# Nanobody designs against periplasmic mercury ion-binding protein

Target, the periplasmic mercury ion-binding protein of Pseudomonadota: MKNLILIMSMFISFGVTAAEKTVTLDVPGMFCPTCPITVKKSLINVDGVKDVKVSLKDKTAIVTYEDEAADVEDLTFATENSGYPSTVRK

Starting nanobody (numbered sequentially along the chain): QVQLQESGGGLVQAGGSLRLTCALSERTSSLNSLGWFRQPPGKEREFVASLRVKNGATHYTDSVKGRFTISRDNAENTLYLQMNSLKTEDTAVYYCAAADPSEGPREEYYDYWGQGTQVTVSS

This is the structural model for those sequences.
Amino acid sequence: MKNLILIMSMFISFGVTAAEKTVTLDVPGMFCPTCPITVKKSLINVDGVKDVKVSLKDKTAIVTYEDEAADVEDLTFATENSGYPSTVRK
Amino acid sequence: QVQLQESGGGLVQAGGSLRLTCALSERTSSLNSLGWFRQPPGKEREFVASLRVKNGATHYTDSVKGRFTISRDNAENTLYLQMNSLKTEDTAVYYCAAADPSEGPREEYYDYWGQGTQVTVSS
Repeated sequence: MKNLILIMSMFISFGVTAAEKTVTLDVPGMFCPTCPITVKKSLINVDGVKDVKVSLKDKTAIVTYEDEAADVEDLTFATENSGYPSTVRK
Repeated sequence: QVQLQESGGGLVQAGGSLRLTCALSERTSSLNSLGWFRQPPGKEREFVASLRVKNGATHYTDSVKGRFTISRDNAENTLYLQMNSLKTEDTAVYYCAAADPSEGPREEYYDYWGQGTQVTVSS
């Protein structure tokens, strides 16, 4: 059934061999309640980004992305371009 | 010592298209990043677009996404900005810029600059 593809076979599709990475960015400039919205939007719009979890309390963004589609520099470029410079946490 | 020279500016009607060209004194593959900035009348110079030479990654300011395309031709040492669906707010002096080893959306990342070309979009 065509809709079965969306249920349990979402792991089996053409081109699924791309590696995913997760990185934590420190975003020290997030001081306001709406800052995480801007940061999340800047990151989710980067080609290859799959998930973004932003914490105002920790001043972090945790980004899951396709390694072949994006580099870490694309992520830090995006947050800086939105007004929120960031650095990669080791 | 990279020298940059813009061309292709001019007067265009809103909704029109224009292609800017930036000639570089050396091959674009010898640089880390290439970019376009613009200075609207009475405003500070602002980021428009950039291209990472190593892998071709591009970045755009939000107001030009989907309308402007940055590209390069390494064989001719040129950088381009294709501007489609132009609006009056796109009126500015446009500058090409190049950096080694840096990249980013701020002017201080760029080491070499052209003298600028005027783009005027009339309604």

The structures and binding effects described here are all computed, and none is an experimental measurement.

1. With Ser50→Tyr in the nanobody's CDR2, predicted binding is weaker than for the starting sequence. The change replaces a small polar side chain with a large aromatic one. Neither version settles into a reliable position on the target, so contacts cannot explain the difference. The starting sequence remains the running best.

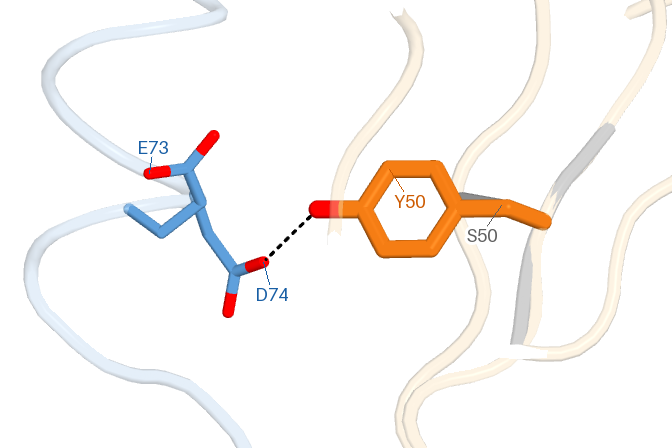
Ser50→Tyr near target Glu73 and Asp74, with the old binder laid onto the new pose, the old side chain gray, the new one orange and target residues blue. In every panel, a dashed line is a polar contact in that particular model; a bond that most other predictions lack is treated as absent in the text.

2. Ala57→Met in CDR2 and Ser102→Gly in CDR3 together improve predicted binding. The nanobody now has a defined pose, in which Met57 lies against target Asp47, Ala70 and Asp74, while Gly102 makes no lasting contact. Methionine's long, flexible side chain may fill space that alanine cannot reach, and glycine may let the loop bend differently, but neither change is tested alone. Both are carried forward in the new running best.

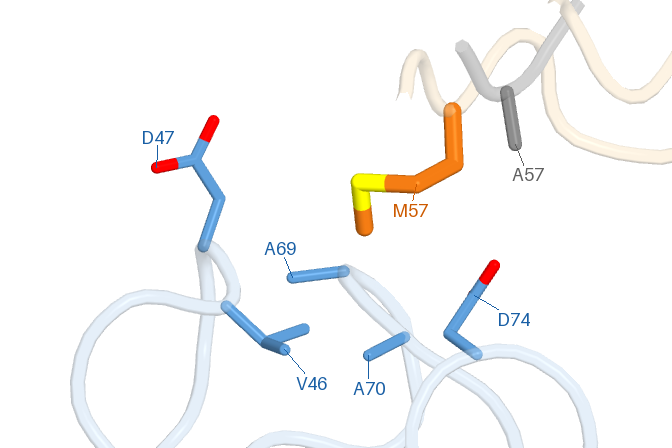
Ala57→Met with target Val46, Asp47, Ala69, Ala70 and Asp74.

3. Combining Asn55→Arg in CDR2 with Tyr109→Phe in CDR3 makes predicted binding much weaker. In the running best, Asn55 hydrogen-bonds to target Asp74, and Tyr109 both rests against target Glu80 and hydrogen-bonds to it. With the two replaced, the pose becomes uncertain. This design alone cannot show which change is responsible, and the pair is dropped.

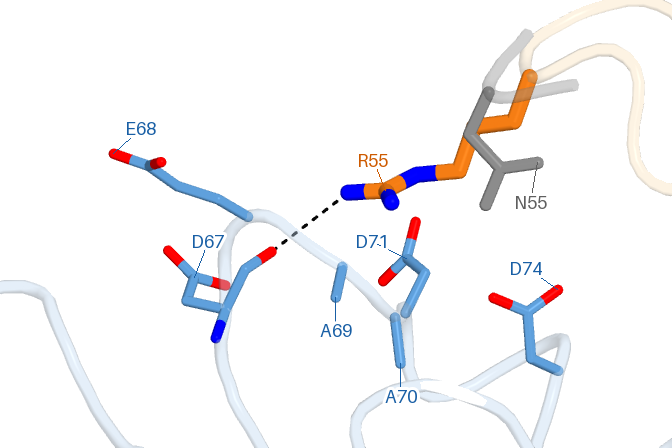
Asn55→Arg beside target Asp67 through Asp71 and Asp74.

4. Asn55→Arg on its own is expected to hurt a great deal. The hydrogen bond from Asn55 to target Asp74 gives way to no dependable binding arrangement at all. A positive charge might seem suited to such an acidic surface, but arginine may be too long to fit here. Asn55 stays.

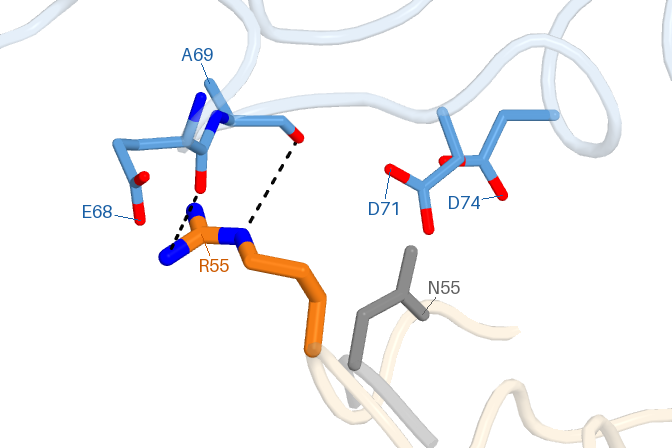
Asn55→Arg with target Glu68, Ala69, Asp71 and Asp74.

5. The predicted effect of Arg106→Ser and Tyr109→Asp, both in CDR3, is strongly negative. The original side chains both lie against target Glu80, with Tyr109 adding its hydrogen bond, and the variant cannot be placed with confidence. The pair shortens both side chains, removes a positive charge and brings a negative one toward the glutamate. Any of these could contribute, and neither change is kept.

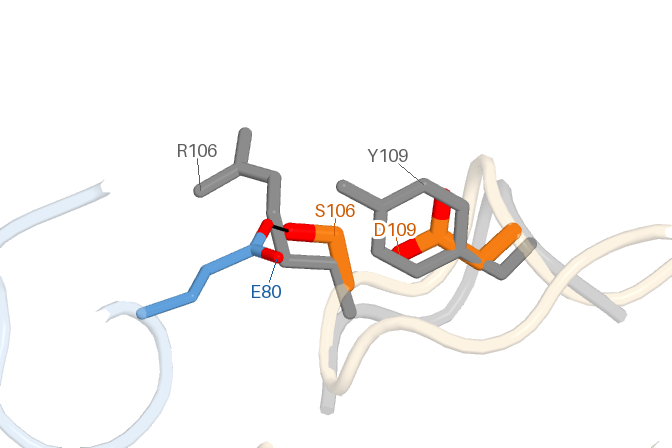
Arg106→Ser and Tyr109→Asp with target Glu80.

6. Arg52→Phe in CDR2 with Glu103→Asp in CDR3 greatly reduces predicted binding. Arg52 forms salt bridges with target Asp71 and Asp74, which phenylalanine cannot do. Glu103 sits against the like-charged target Glu73, and aspartate keeps that negative charge. The variant has no well-defined pose. Losing the salt bridges is a plausible cause, although the two changes are not separated. The running best stands.

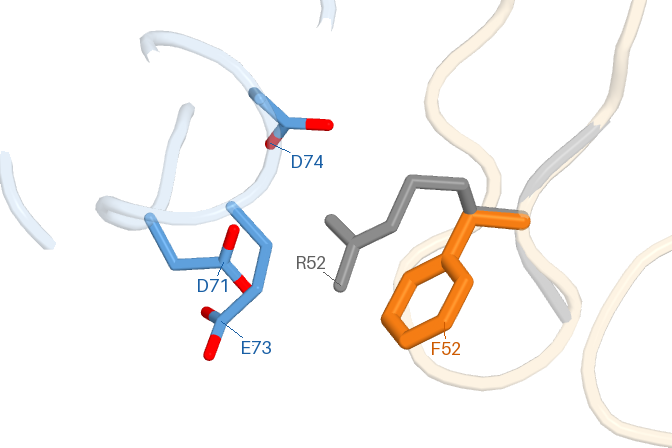
Arg52→Phe with target Asp71, Glu73 and Asp74, the variant laid onto the earlier design's pose.

7. With Tyr109→Phe alone, predicted binding is far weaker and the nanobody no longer docks reliably. Phenylalanine keeps the aromatic ring and lacks only the hydroxyl, which suggests that the hydrogen bond to target Glu80 is an important anchor. Each half of design 3 is therefore costly by itself. Tyr109 is retained.

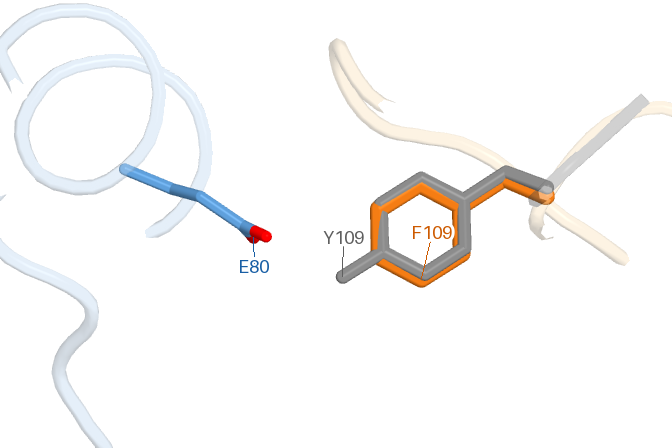
Tyr109→Phe with target Glu80.

8. Glu103→Ala in CDR3 is expected to help greatly. Alanine still touches target Glu73, but no longer holds a negative charge next to it. Elsewhere, the nanobody's Met57 gains a nonpolar contact with target Val46. Relief of the repulsion between the glutamates is the likely explanation, perhaps allowing the whole interface to sit more snugly. This design becomes the running best.

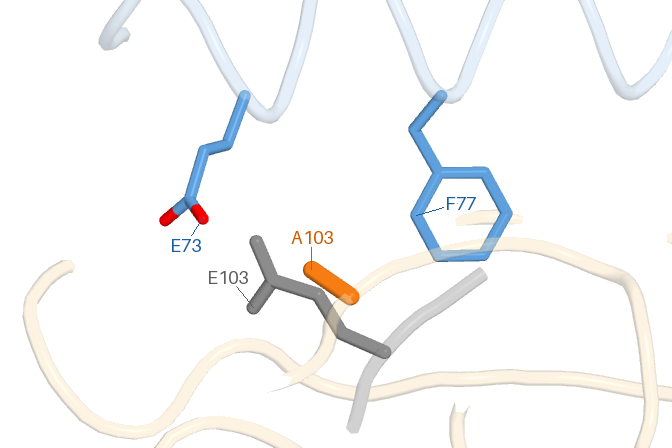
Glu103→Ala with target Glu73 and Phe77.

9. Ser50→Ala in CDR2 gives stronger predicted binding. Both side chains lie against target Phe77, so the contact partner is the same. Alanine presumably suits the aromatic ring better because it offers a methyl group with no hydroxyl to bury. The tyrosine of design 1, though tried in a different background, hints that small size matters too. Ala50 joins the running best.

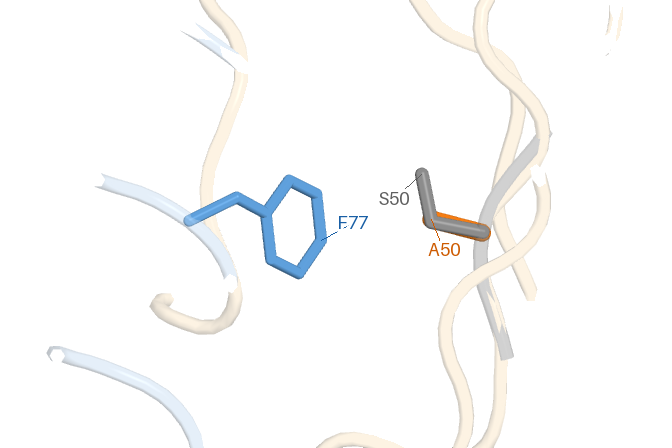
Ser50→Ala with target Phe77.

10. Predicted binding is sharply reduced by Pro105→Thr in CDR3. The proline nestles against Phe77, Glu80 and Asn81 on a target helix, whereas the threonine variant finds no convincing pose. Proline provides a compact nonpolar surface and restricts the backbone, and the loop may rely on either property. The change is discarded.

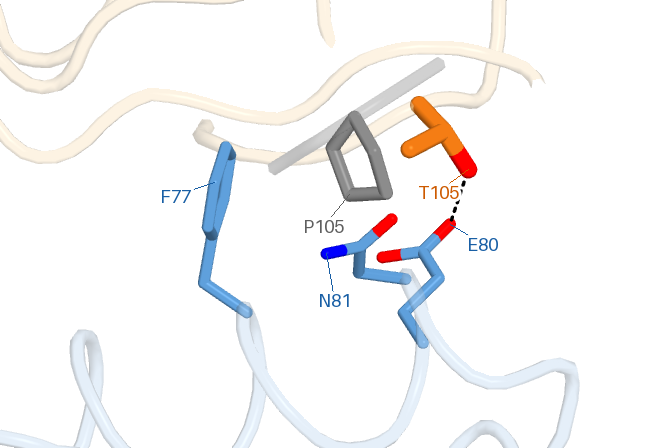
Pro105→Thr with target Phe77, Glu80 and Asn81.

11. Asn32→Glu in CDR1 has a large negative predicted effect. The neutral amide of Asn32 hydrogen-bonds to target Glu73, and with glutamate in its place the pose is uncertain. The change probably trades that bond for repulsion between like charges, the situation that design 8 removed beside the same target residue. Asn32 stays.

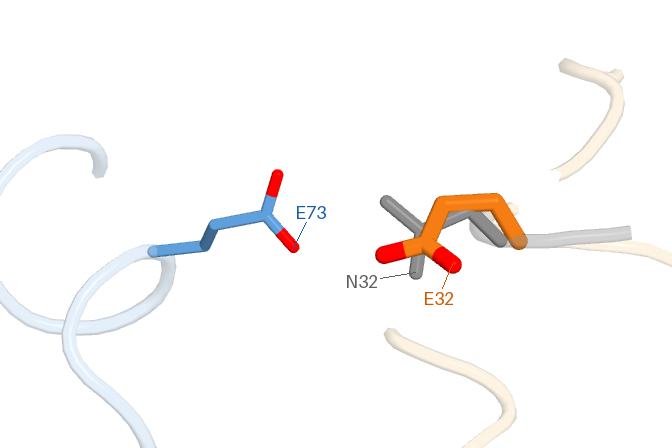
Asn32→Glu with target Glu73, the variant laid onto the earlier design's pose.

12. Ala103→Thr in CDR3 leaves predicted binding essentially unchanged. Threonine keeps the contact with target Glu73 and also reaches Phe77, for no clear gain. Since both small neutral residues are accommodated, the benefit in design 8 seems to come from removing glutamate more than from anything particular to alanine. The running best keeps Ala103.

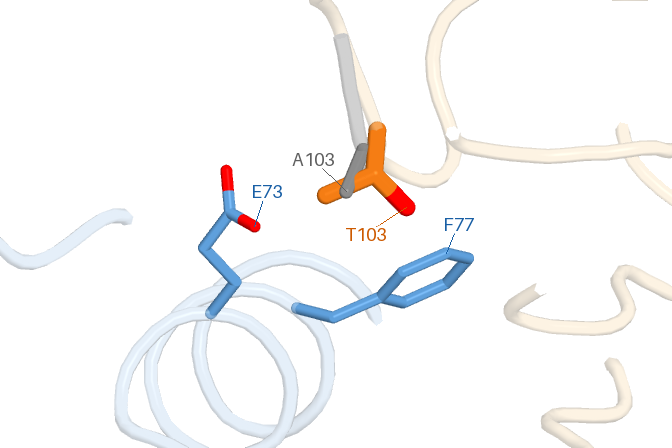
Ala103→Thr with target Glu73 and Phe77.

13. With Arg52→Lys in CDR2, predicted binding is about the same. In the running best, Arg52 forms salt bridges with target Asp71, Glu73 and Asp74. Lysine preserves them all, while its close packing shifts from Asp74 to Glu73. This acidic cluster appears to accept either long, positively charged side chain. Arg52 is kept.

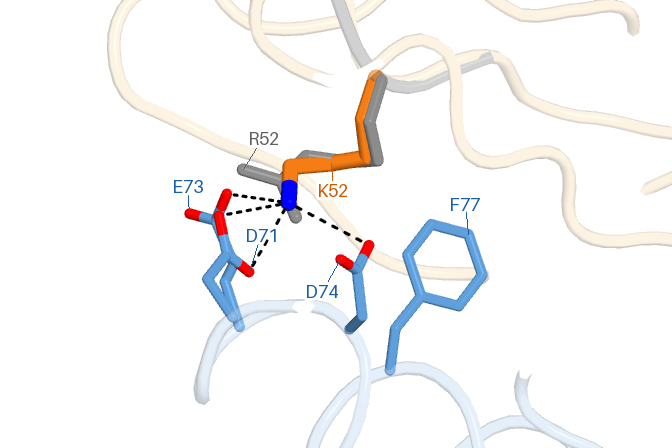
Arg52→Lys with target Asp71, Glu73, Asp74 and Phe77.

14. The predicted effect of Asn55→Leu in CDR2 is roughly neutral. Leucine gives up the hydrogen bond to target Asp74 and leans on Glu68 and Ala70 instead, while the nanobody's Arg52 trades its packing against Asp74 for contact with Phe77. The hydrogen bond thus looks replaceable, so the loss in design 4 more likely reflects arginine's length or charge. The running best is unchanged.

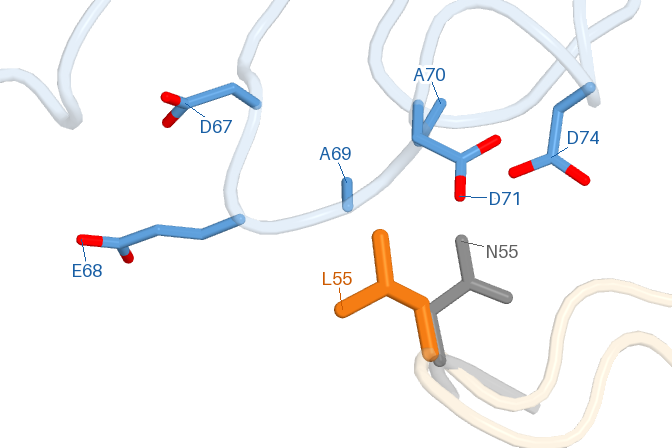
Asn55→Leu beside target Asp67 through Asp71 and Asp74.

15. Pro105→Ala and Tyr109→Thr, both in CDR3, are together expected to hurt badly. Ala105 still touches target Phe77 and Asn81, but swaps proline's packing against Glu80 for a backbone hydrogen bond. The nanobody's Arg106 also gains a backbone hydrogen bond to Glu80, and its Arg52 reaches Phe77. Thr109, however, has no persistent contact with the target. The new interactions apparently do not make up for those lost, which fits design 7, although the proline change may share the blame. Neither is kept.

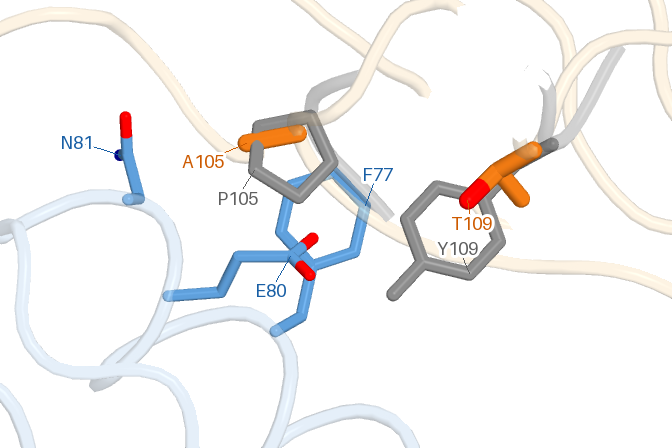
Pro105→Ala and Tyr109→Thr with target Phe77, Glu80 and Asn81.

16. Lys54→Arg in CDR2 makes no appreciable difference to predicted binding. Lysine only grazes target Asp71, whereas arginine lies against it, forms a salt bridge with it and hydrogen-bonds to the backbone of target Asp67. The contacts look richer and do not explain why there is no gain. Lys54 remains in the running best.

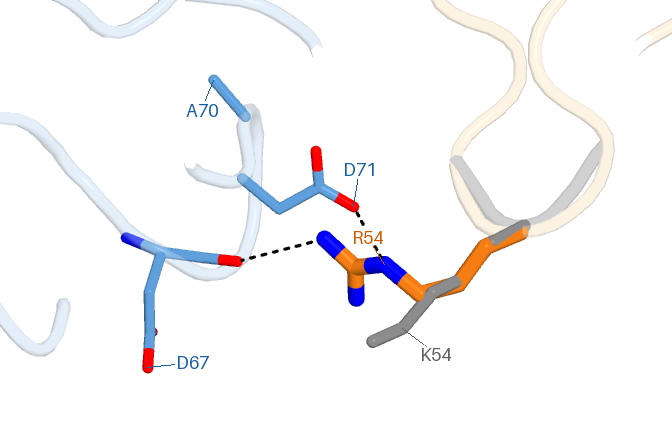
Lys54→Arg with target Asp67, Ala70 and Asp71.

17. Predicted binding is much weaker after Gly104→Val in CDR3. Glycine only brushes target Phe77, yet with valine there is no trustworthy pose. The branched side chain may crowd the ring, or the loop may need a backbone shape that only glycine adopts easily. The change is not carried forward.

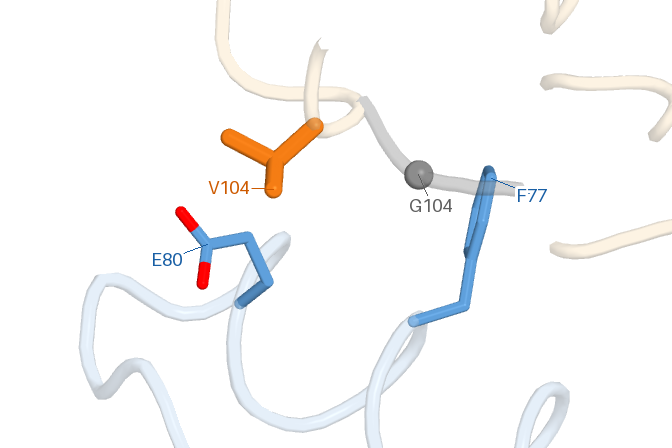
Gly104→Val with target Phe77 and Glu80.

18. Arg52→Asn in CDR2 and Tyr109→Trp in CDR3 together reduce predicted binding severely. Asparagine is short and neutral, so it cannot reproduce the salt bridges to target Asp71, Glu73 and Asp74. Tryptophan is bulkier than tyrosine and lacks the hydroxyl that suits a hydrogen bond to target Glu80. The pose becomes unreliable, and either change could be the cause. Both are dropped.

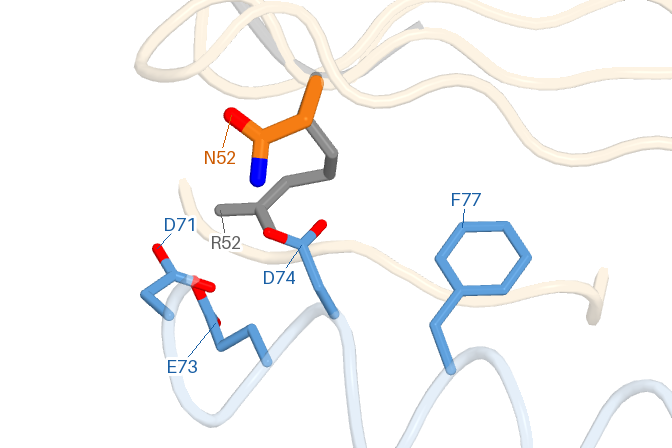
Arg52→Asn with target Asp71, Glu73, Asp74 and Phe77, the variant laid onto the earlier design's pose.

The best overall is design 9, which carries Ser50→Ala, Ala57→Met, Ser102→Gly and Glu103→Ala. Its predicted binding is far stronger than that of the starting nanobody, and its interface is modelled with confidence.

Final sequence: QVQLQESGGGLVQAGGSLRLTCALSERTSSLNSLGWFRQPPGKEREFVAALRVKNGMTHYTDSVKGRFTISRDNAENTLYLQMNSLKTEDTAVYYCAAADPGAGPREEYYDYWGQGTQVTVSS

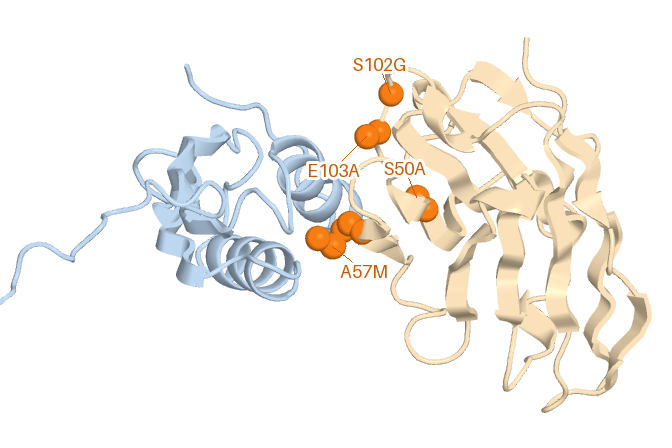
The whole final complex, with the target pale blue, the nanobody pale orange and the side chains that differ from the start as orange spheres.

The modelled site is an acidic helical face of the target, with Phe77 among Glu73, Asp74, Glu80 and Asn81, and with Val46, Asp47, Ala70 and Asp71 in adjoining loops. Against the acidic residues, the predictions favor a well-placed positive charge and neutral hydrogen-bond donors. On the nanobody, that means arginine or lysine at 52 for the Asp71, Glu73 and Asp74 cluster, asparagine at 32 for Glu73, and tyrosine with its hydroxyl at 109 for Glu80. Position 55 accepts asparagine or leucine, and 54 either lysine or arginine.

Around target Phe77, the predictions favor compact nanobody residues: alanine at 50, alanine or threonine at 103, glycine at 104 and proline at 105. The nanobody's Met57 covers the adjoining loops and its Arg106 meets Glu80, though neither is tested alone. Its Phe47 touches target Phe77 and Asn81, His59 hydrogen-bonds to Asp74 and touches Phe77, and Tyr60 makes a backbone hydrogen bond to Asn81, but these positions are never varied.

The predictions argue against acidic side chains facing target Glu73, valine at nanobody position 104, and replacing Pro105 or Tyr109. They also give no support to adding arginine simply because the target is acidic, since it is costly at 55 and brings no gain at 54.